Editing a nanobody against an archaeal K Homology domain-containing protein

Target sequence: MSSSGASDGRTSAASGSLVIPGDKISSDTSDRLGHGVMKLNGEMIATKLGYVVVKAGEISITPIHTAYFPRPGDLVIAYIEGMRSNIWFIDLNAPFNAILPMSLAPMKIDYGGTRDAMNVGTTILCRVQEVDEAHSSVVTMKGMGLRKVNSGFVDTIPPHLVGTISSGTNAIINQLKDASNCRIILGANGRIWVDGEPEGIRIVRNALAFVRDNEHSTDLAGAFASHLANGNGE

Starting nanobody: QVQLVESGGGLVQAGGSLRLSCAASGITFKYTDMAWYRQDPGKQRALVARIMSDGGINYDDSVKGRFTISRDNAKNTVHLQMNSLKPEDTAVYYCNADSLLRRGEYWGQGTQVTVSS

Modelled complex:
Amino acid sequence: MSSSGASDGRTSAASGSLVIPGDKISSDTSDRLGHGVMKLNGEMIATKLGYVVVKAGEISITPIHTAYFPRPGDLVIAYIEGMRSNIWFIDLNAPFNAILPMSLAPMKIDYGGTRDAMNVGTTILCRVQEVDEAHSSVVTMKGMGLRKVNSGFVDTIPPHLVGTISSGTNAIINQLKDASNCRIILGANGRIWVDGEPEGIRIVRNALAFVRDNEHSTDLAGAFASHLANGNGE
Amino acid sequence: QVQLVESGGGLVQAGGSLRLSCAASGITFKYTDMAWYRQDPGKQRALVARIMSDGGINYDDSVKGRFTISRDNAKNTVHLQMNSLKPEDTAVYYCNADSLLRRGEYWGQGTQVTVSS
Repeated sequence: MSSSGASDGRTSAASGSLVIPGDKISSDTSDRLGHGVMKLNGEMIATKLGYVVVKAGEISITPIHTAYFPRPGDLVIAYIEGMRSNIWFIDLNAPFNAILPMSLAPMKIDYGGTRDAMNVGTTILCRVQEVDEAHSSVVTMKGMGLRKVNSGFVDTIPPHLVGTISSGTNAIINQLKDASNCRIILGANGRIWVDGEPEGIRIVRNALAFVRDNEHSTDLAGAFASHLANGNGE
Repeated sequence: QVQLVESGGGLVQAGGSLRLSCAASGITFKYTDMAWYRQDPGKQRALVARIMSDGGINYDDSVKGRFTISRDNAKNTVHLQMNSLKPEDTAVYYCNADSLLRRGEYWGQGTQVTVSS
């Protein structure tokens, strides 16, 4: 993070750090204030218990209960966010670092060819292979169905809702597949890949917006069924 | 917490040998590039040898053929075998870890090597 992201060396807590209310995070006034961060006397202060996330010039706190914690075996949808000659740096939609070693790529790559094979912004479907004690992870693209994603649409729901939309006999995710006639892959990290006709994609986009808007509902499944029945899932 | 602990420095006669060791903890060693640097008084640290996570090795020209860097991923250690030592090799030697997974660089506290004429 600090070696490639921030130019100032001033952060008291970097991305991925656990903070409590009152902890100093950053003094850089150029970063926008996101959820769980306030400015006090020119300094950025955490107002929530959770993990610091710095993305796109915004500092926020991801509460512990909503954060994605990678586990071995997880299927995830991720982005290439950087590389060196023998690895890629991976965005898992988590406050923790991830890498894809060249040896675990789905194609043969000559040393130094990482950028040409998969550049920043490339979407990949990958599996968490191992996780260290700081929740950093190594992912693999060796395996059935793991690949670059070149088509379709990727959206995101809060990671802690993944179990809710995928569980049960008539899971929300299966209802979406039926209503939209799209291929849908739900990543353990809350990212969802959708491929299908534009009308189906619109149905899924609207439904996922509803899920995000009702993140705190005590009966998301019931609220979702009503939403879909009333034609908002078109 | 990441820790790098160097050992094996000391005083030796010219033409002699020393073996530096660095024990690493708190990092995923197999995805970490390890290196030895030296620091002369008043100068910035300079690379002596690097052994990358994929096994690649680089040496400074002044030590090629005399020094050998190696790593033991099972024990989380990196070593620098220093043979045919010269008075010019006198310096503080630092263990360096560049963690690909943690995206950070870490340093040991250094070990003194003194080569007498």

The site on this K Homology domain-containing protein spans strands and adjoining loops. Hydrophobic target residues, including Ile87, Phe89, Ile99 and Val138, lie among polar Asn86 and Asn97, basic Arg84, and acidic Glu81, Glu130 and Asp132. All structures and effects on binding here are computed estimates, not measurements.

Each variant is compared with the parent sequence, meaning the best design so far. Edits are always in the binder, and numbering runs sequentially along each chain rather than by an antibody scheme.

1. Q: Where does S53Y stand against the parent sequence? A: Far ahead in predicted binding. In CDR2, Ser53 only grazes target Asn86. Tyr53 hydrogen-bonds to that residue's backbone and packs against target Asn86, Ile87 and Pro101. The larger side chain probably spans a gap that serine cannot, supplying both a packing surface and a polar tip. S53Y is carried forward.

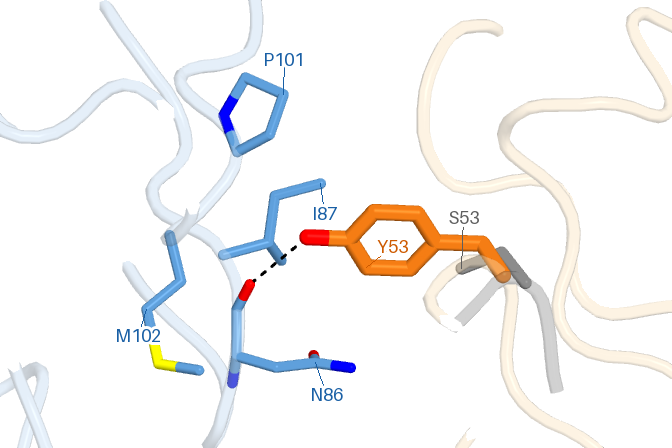
S53Y beside target Asn86, Ile87 and Pro101, with the old side chain gray, the new one orange and target residues blue. Only one of the repeated predictions is pictured each time, with dashes for its possible hydrogen bonds; some don't hold up in repeat predictions, and the text doesn't count them.

2. Q: What is the predicted effect of L101I with R102Q on binding? A: Negative. In CDR3, Ile101 keeps leucine's contacts with target Asn97, Ile99 and Ser136 but loses Ser137. Gln102 gives up arginine's contacts with target Asn97 and Ala134 and lies against target Arg32. New bonds form to target Ser30, Asp31 and Leu33, while binder Tyr31 loses its bond to target Glu130. This suggests a shifted pose, which neither edit can be blamed for alone.

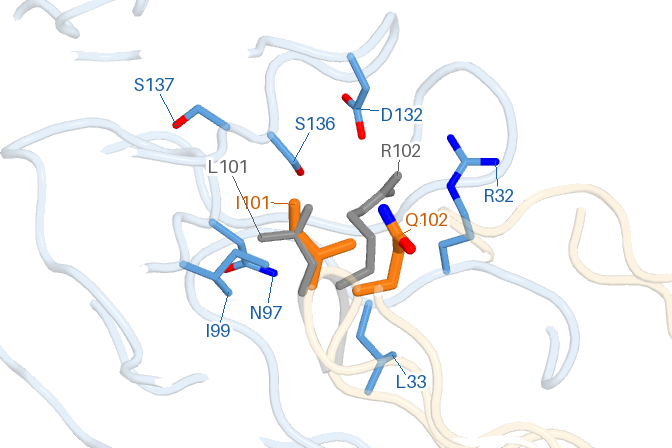
L101I and R102Q near target Arg32, Asn97 and Ile99, with the old binder laid onto the new pose.

3. Q: Y53F would impair recognition of the target. True? A: True, predicted recognition is impaired. Phe53 retains the packing against target Asn86, Ile87 and Pro101 but has no hydroxyl to bond with the Asn86 backbone. That bond appears to matter, and a new one from binder Thr28 to target Asp132 does not make up for it.

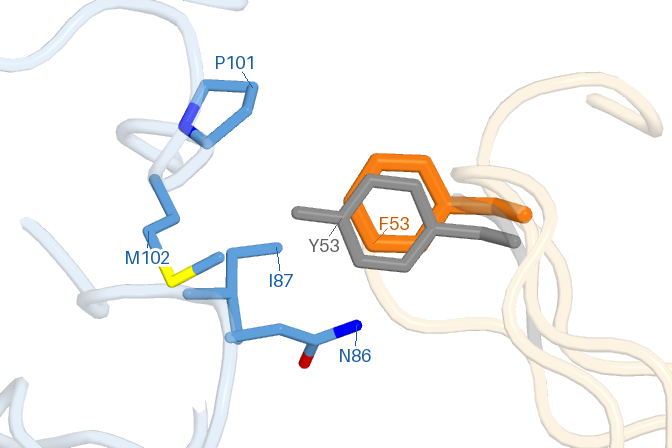
Y53F beside target Asn86, Ile87 and Pro101.

4. Q: Where does Y53H with R102Y stand against the parent sequence? A: Behind it in modelled binding. His53 still bonds to target Asn86, though no longer to its backbone, and loses target Ile87 and Pro101. Tyr102 only brushes the surface, without arginine's backbone bond to target Asn97 or its packing against Ala134. Either loss could contribute.

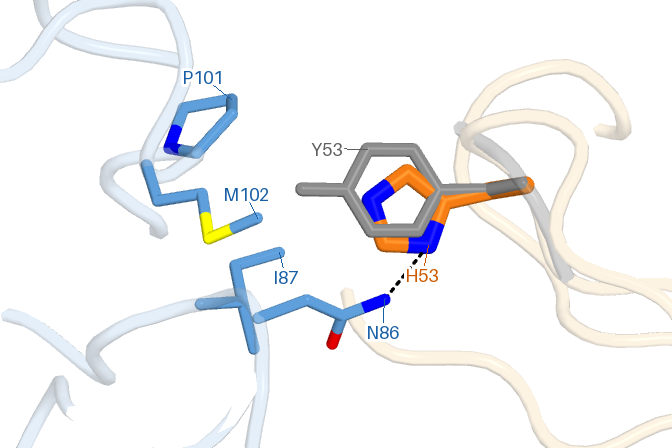
Y53H beside target Asn86, Ile87 and Pro101.

5. Q: What is the expected effect of R102H on binding? A: Neutral. His102 keeps the backbone bond to target Asn97 and trades packing against target Ala134 for a hydrogen bond to Asp132. Binder Asp33 also gains a salt bridge to target Arg84. The changes seem to balance, and the parent sequence keeps Arg102.

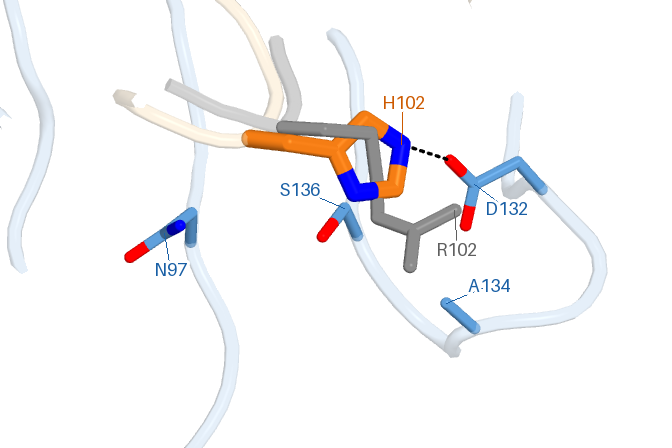
R102H beside target Asn97, Asp132 and Ala134.

6. Q: Y31L would impair recognition. True? A: True, and the predicted loss is large. In CDR1, Tyr31 rests against target Ile99 and Val138 and hydrogen-bonds to Glu130. Leucine is hydrophobic but lacks the ring and hydroxyl that probably let tyrosine do both jobs. The variant cannot be placed reliably on the target, so its contacts are unknown.

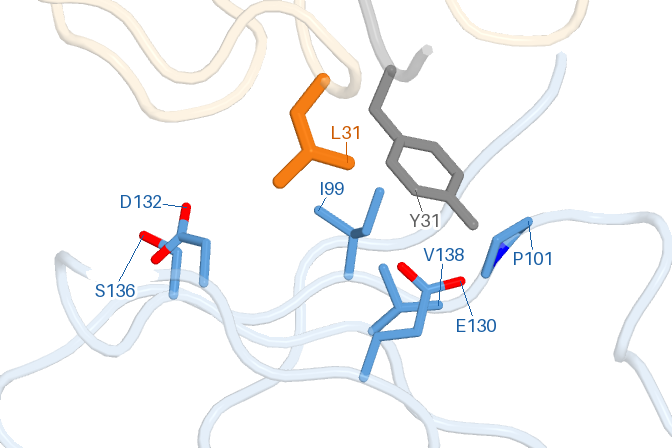
Y31L with target Ile99, Glu130 and Val138.

7. Q: Where does T28S with M52L stand against the parent sequence? A: Ahead in predicted binding. Ser28, like threonine, hardly reaches target Asp132, and Leu52, like methionine, leans on target Tyr111. The less flexible leucine may suit that ring, but the contacts do not explain the gain or show which edit provides it. Both are carried forward.

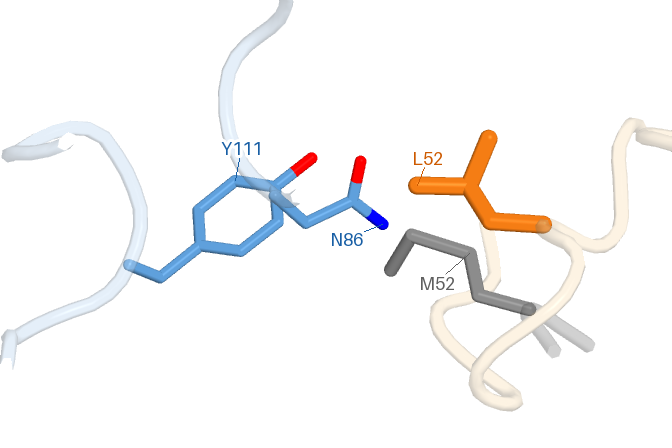
M52L beside target Asn86 and Tyr111.

8. Q: What is the computed effect of R102H on binding in this new parent sequence? A: Neutral. Here Arg102 forms salt bridges with target Asp132 and Glu133 and touches Ala134. His102 replaces these with a hydrogen bond to Asp132 and retains the backbone bond to target Asn97. The salt bridges therefore seem replaceable, though Arg102 stays.

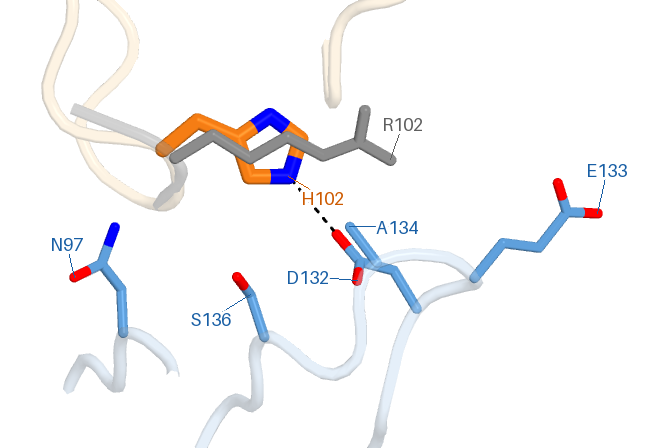
R102H beside target Asn97, Asp132 and Glu133.

9. Q: Y53T with R103I would impair recognition. True? A: True, predicted recognition falls sharply, and no dependable pose emerges. Threonine lacks the reach of Tyr53 toward target Asn86, Ile87 and Pro101. Binder Arg103 pairs with target Glu81, packs against Phe89 and Asn97, and bonds to the Ala98 backbone, whereas isoleucine offers neither charge nor side-chain hydrogen bonds. The edits' shares cannot be separated.

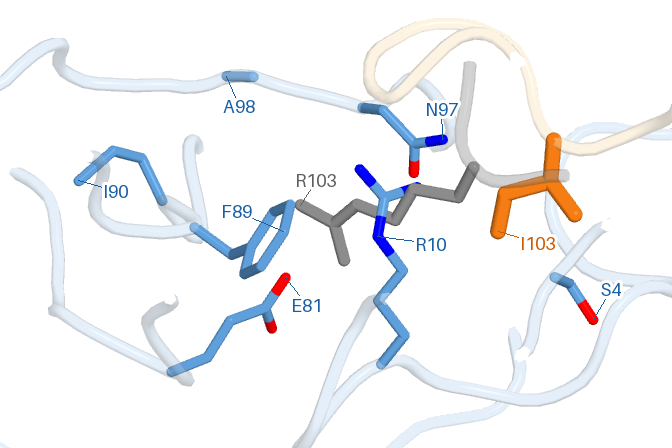
R103I with target Glu81, Phe89, Asn97 and Ala98.

10. Q: Where does S99D stand against the parent sequence? A: Ahead in computed binding. Neither serine nor aspartate at this CDR3 position makes lasting contact with the target. Binder Tyr31 and Tyr53 even lose their packing against target Pro101, and binder Leu101 loses its backbone bond to target Asn97. The contacts leave the gain unexplained, although an effect on loop shape or charge is possible. S99D is carried forward.

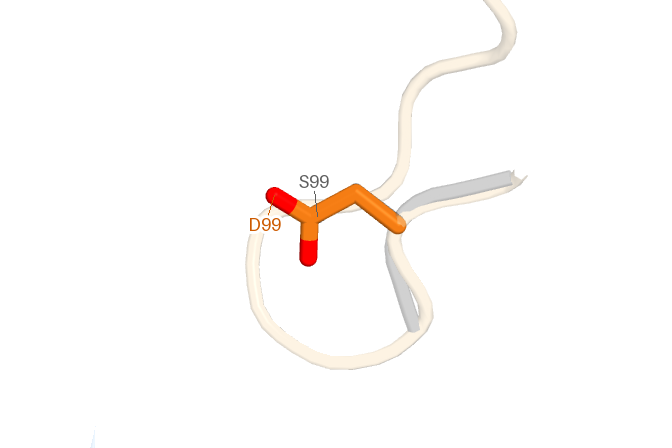
S99D, with no target residue close enough to be drawn.

11. Q: What is the predicted effect of Y31E with L101W on binding? A: Strongly negative, with no trustworthy pose. Glu31 would put a negative charge where tyrosine bonds to acidic target Glu130. Trp101 may be too bulky for the space leucine occupies against target Ile99, Ser136 and Ser137. Repulsion, crowding or both could be responsible.

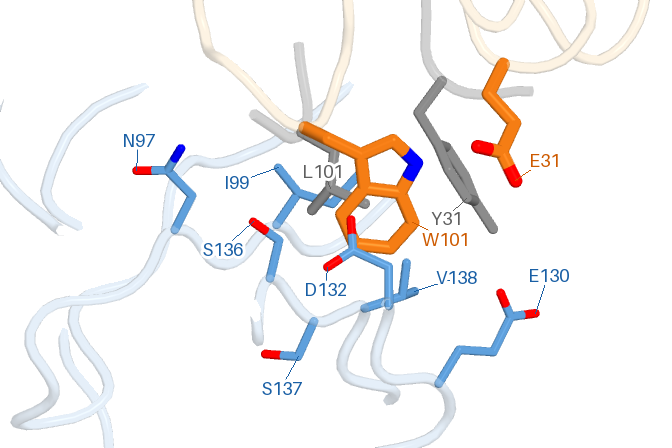
Y31E and L101W with target Ile99, Glu130, Ser136 and Ser137.

12. Q: D54G would impair recognition. True? A: True, modelled recognition weakens. In CDR2, Asp54 packs against target Asn86 and hydrogen-bonds to it, while glycine makes no stable contact. Binder Asp33 and the Tyr53 backbone pick up bonds to Asn86, but Tyr53 loses its bond to that residue's backbone, and binder Leu100 leaves target Phe89. Aspartate probably helps organize this polar network.

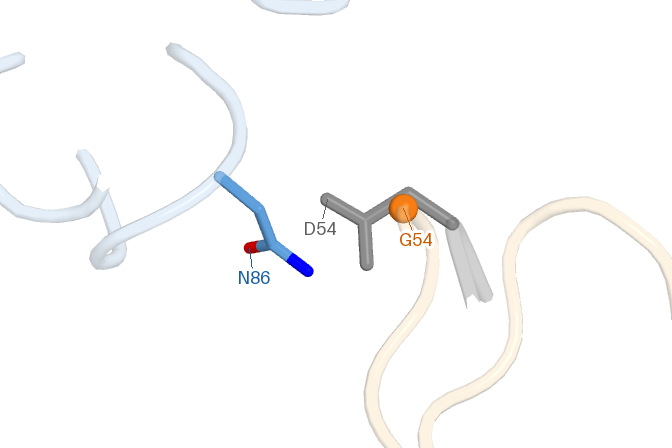
D54G beside target Asn86.

13. Q: Where does Y31H with L101I stand against the parent sequence? A: Far behind in predicted binding. His31 still touches target Ile99 but loses Val138 and the bond to Glu130, which pairs with binder Lys30 instead. Ile101 preserves leucine's packing and adds a backbone bond to target Asn97. The losses point toward position 31, although the paired edits prevent a firm assignment.

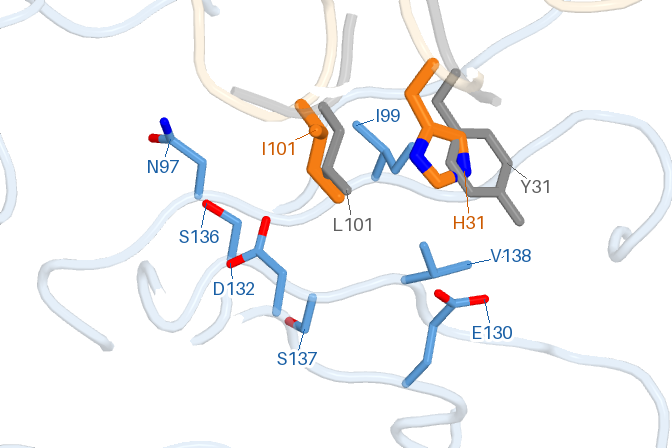
Y31H and L101I beside target Asn97, Ile99, Glu130 and Val138.

14. Q: What is the expected effect of Y31P with D54N on binding? A: Strongly negative, and the binder's placement is uncertain. Proline cannot reproduce tyrosine's reach to target Ile99, Val138 and Glu130, and it may distort CDR1. Asn54 could in principle bond to target Asn86 as aspartate does, so proline is the likelier cause, though it is not tested alone.

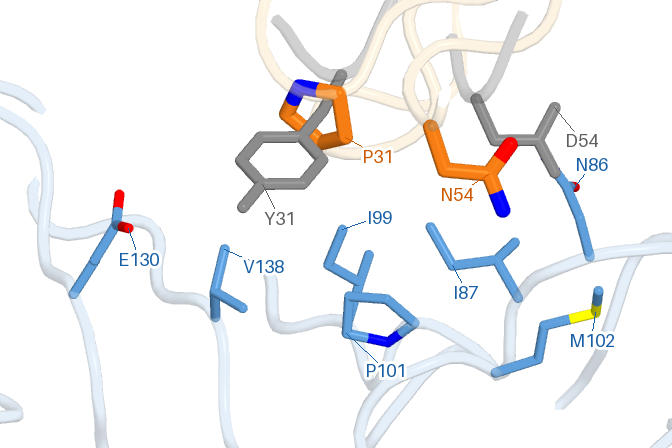
Y31P and D54N with target Asn86, Ile99, Glu130 and Val138.

15. Q: L52A with R102H would impair recognition. True? A: Not true; predicted recognition stays about steady. Ala52 loses leucine's contact with target Tyr111 and just skims Asn86. His102 again swaps salt bridges for a hydrogen bond to target Asp132. Gains elsewhere, including binder Lys30 with target Glu130 and binder Tyr53 with target Pro101, may compensate. Neither edit is kept.

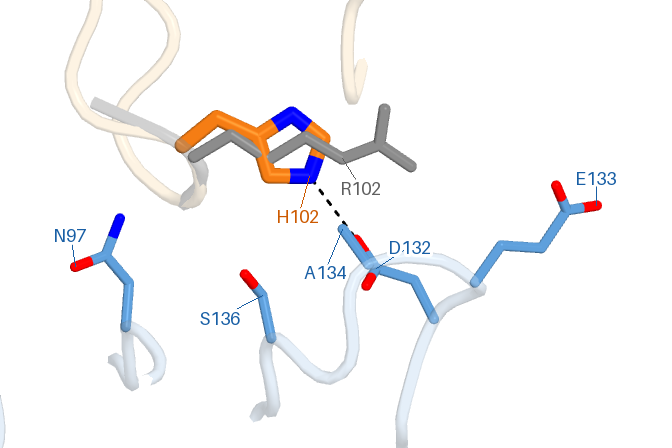
R102H beside target Asn97, Asp132 and Glu133.

16. Q: Where does D98E stand against the parent sequence? A: Level with it in modelled binding. Either acid at this CDR3 position forms a salt bridge with target Arg84, whose flexible side chain probably accommodates the extra length. Asp98 stays.

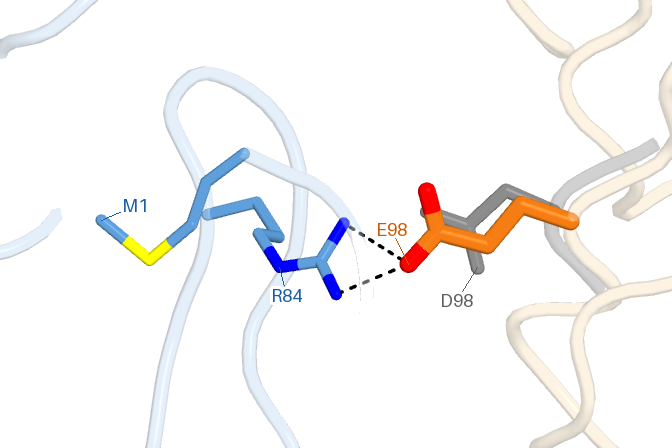
D98E beside target Met1 and Arg84.

The best design overall is variant 10, which carries T28S, M52L, S53Y and S99D. Its predicted binding is far better than that of the start, and its interface is modelled with confidence.

Final nanobody: QVQLVESGGGLVQAGGSLRLSCAASGISFKYTDMAWYRQDPGKQRALVARILYDGGINYDDSVKGRFTISRDNAKNTVHLQMNSLKPEDTAVYYCNADDLLRRGEYWGQGTQVTVSS

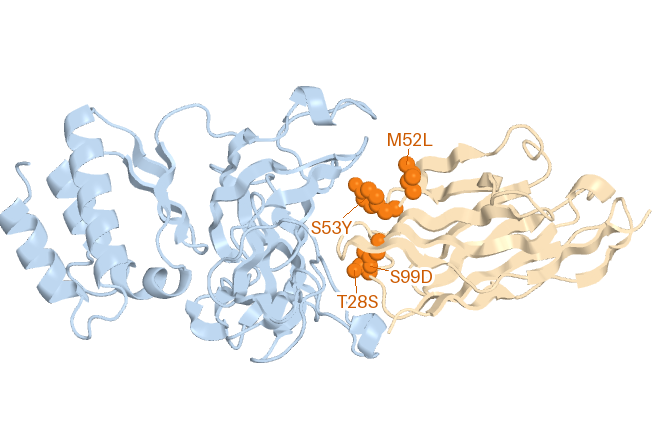
The final complex, with the target pale blue, the binder pale orange and side chains that differ from the start as orange spheres.

For this target, the predictions favor tyrosines at binder positions 31 and 53, each combining ring packing with a hydrogen bond. Tyr31 covers target Ile99 and Val138 while reaching Glu130. Tyr53 covers target Asn86 and Ile87, with binder Asp54 bonding to Asn86 alongside it.

The favored design also sets binder Asp33 and an acid at 98 against target Arg84, and leucines at 100 and 101 against target Ile87, Phe89 and Ile99. Binder Arg103 meets target Glu81, although its contribution is never isolated. Aspartate is preferred to serine at binder position 99 despite making no steady contact. Position 102 accepts arginine or histidine, and position 52 tolerates alanine, at least alongside His102.

The predictions argue against replacing Tyr31, removing the Tyr53 hydroxyl or reducing Asp54 to glycine. They also discourage isoleucine or tryptophan at 101 and isoleucine at 103, though that evidence comes only from paired edits.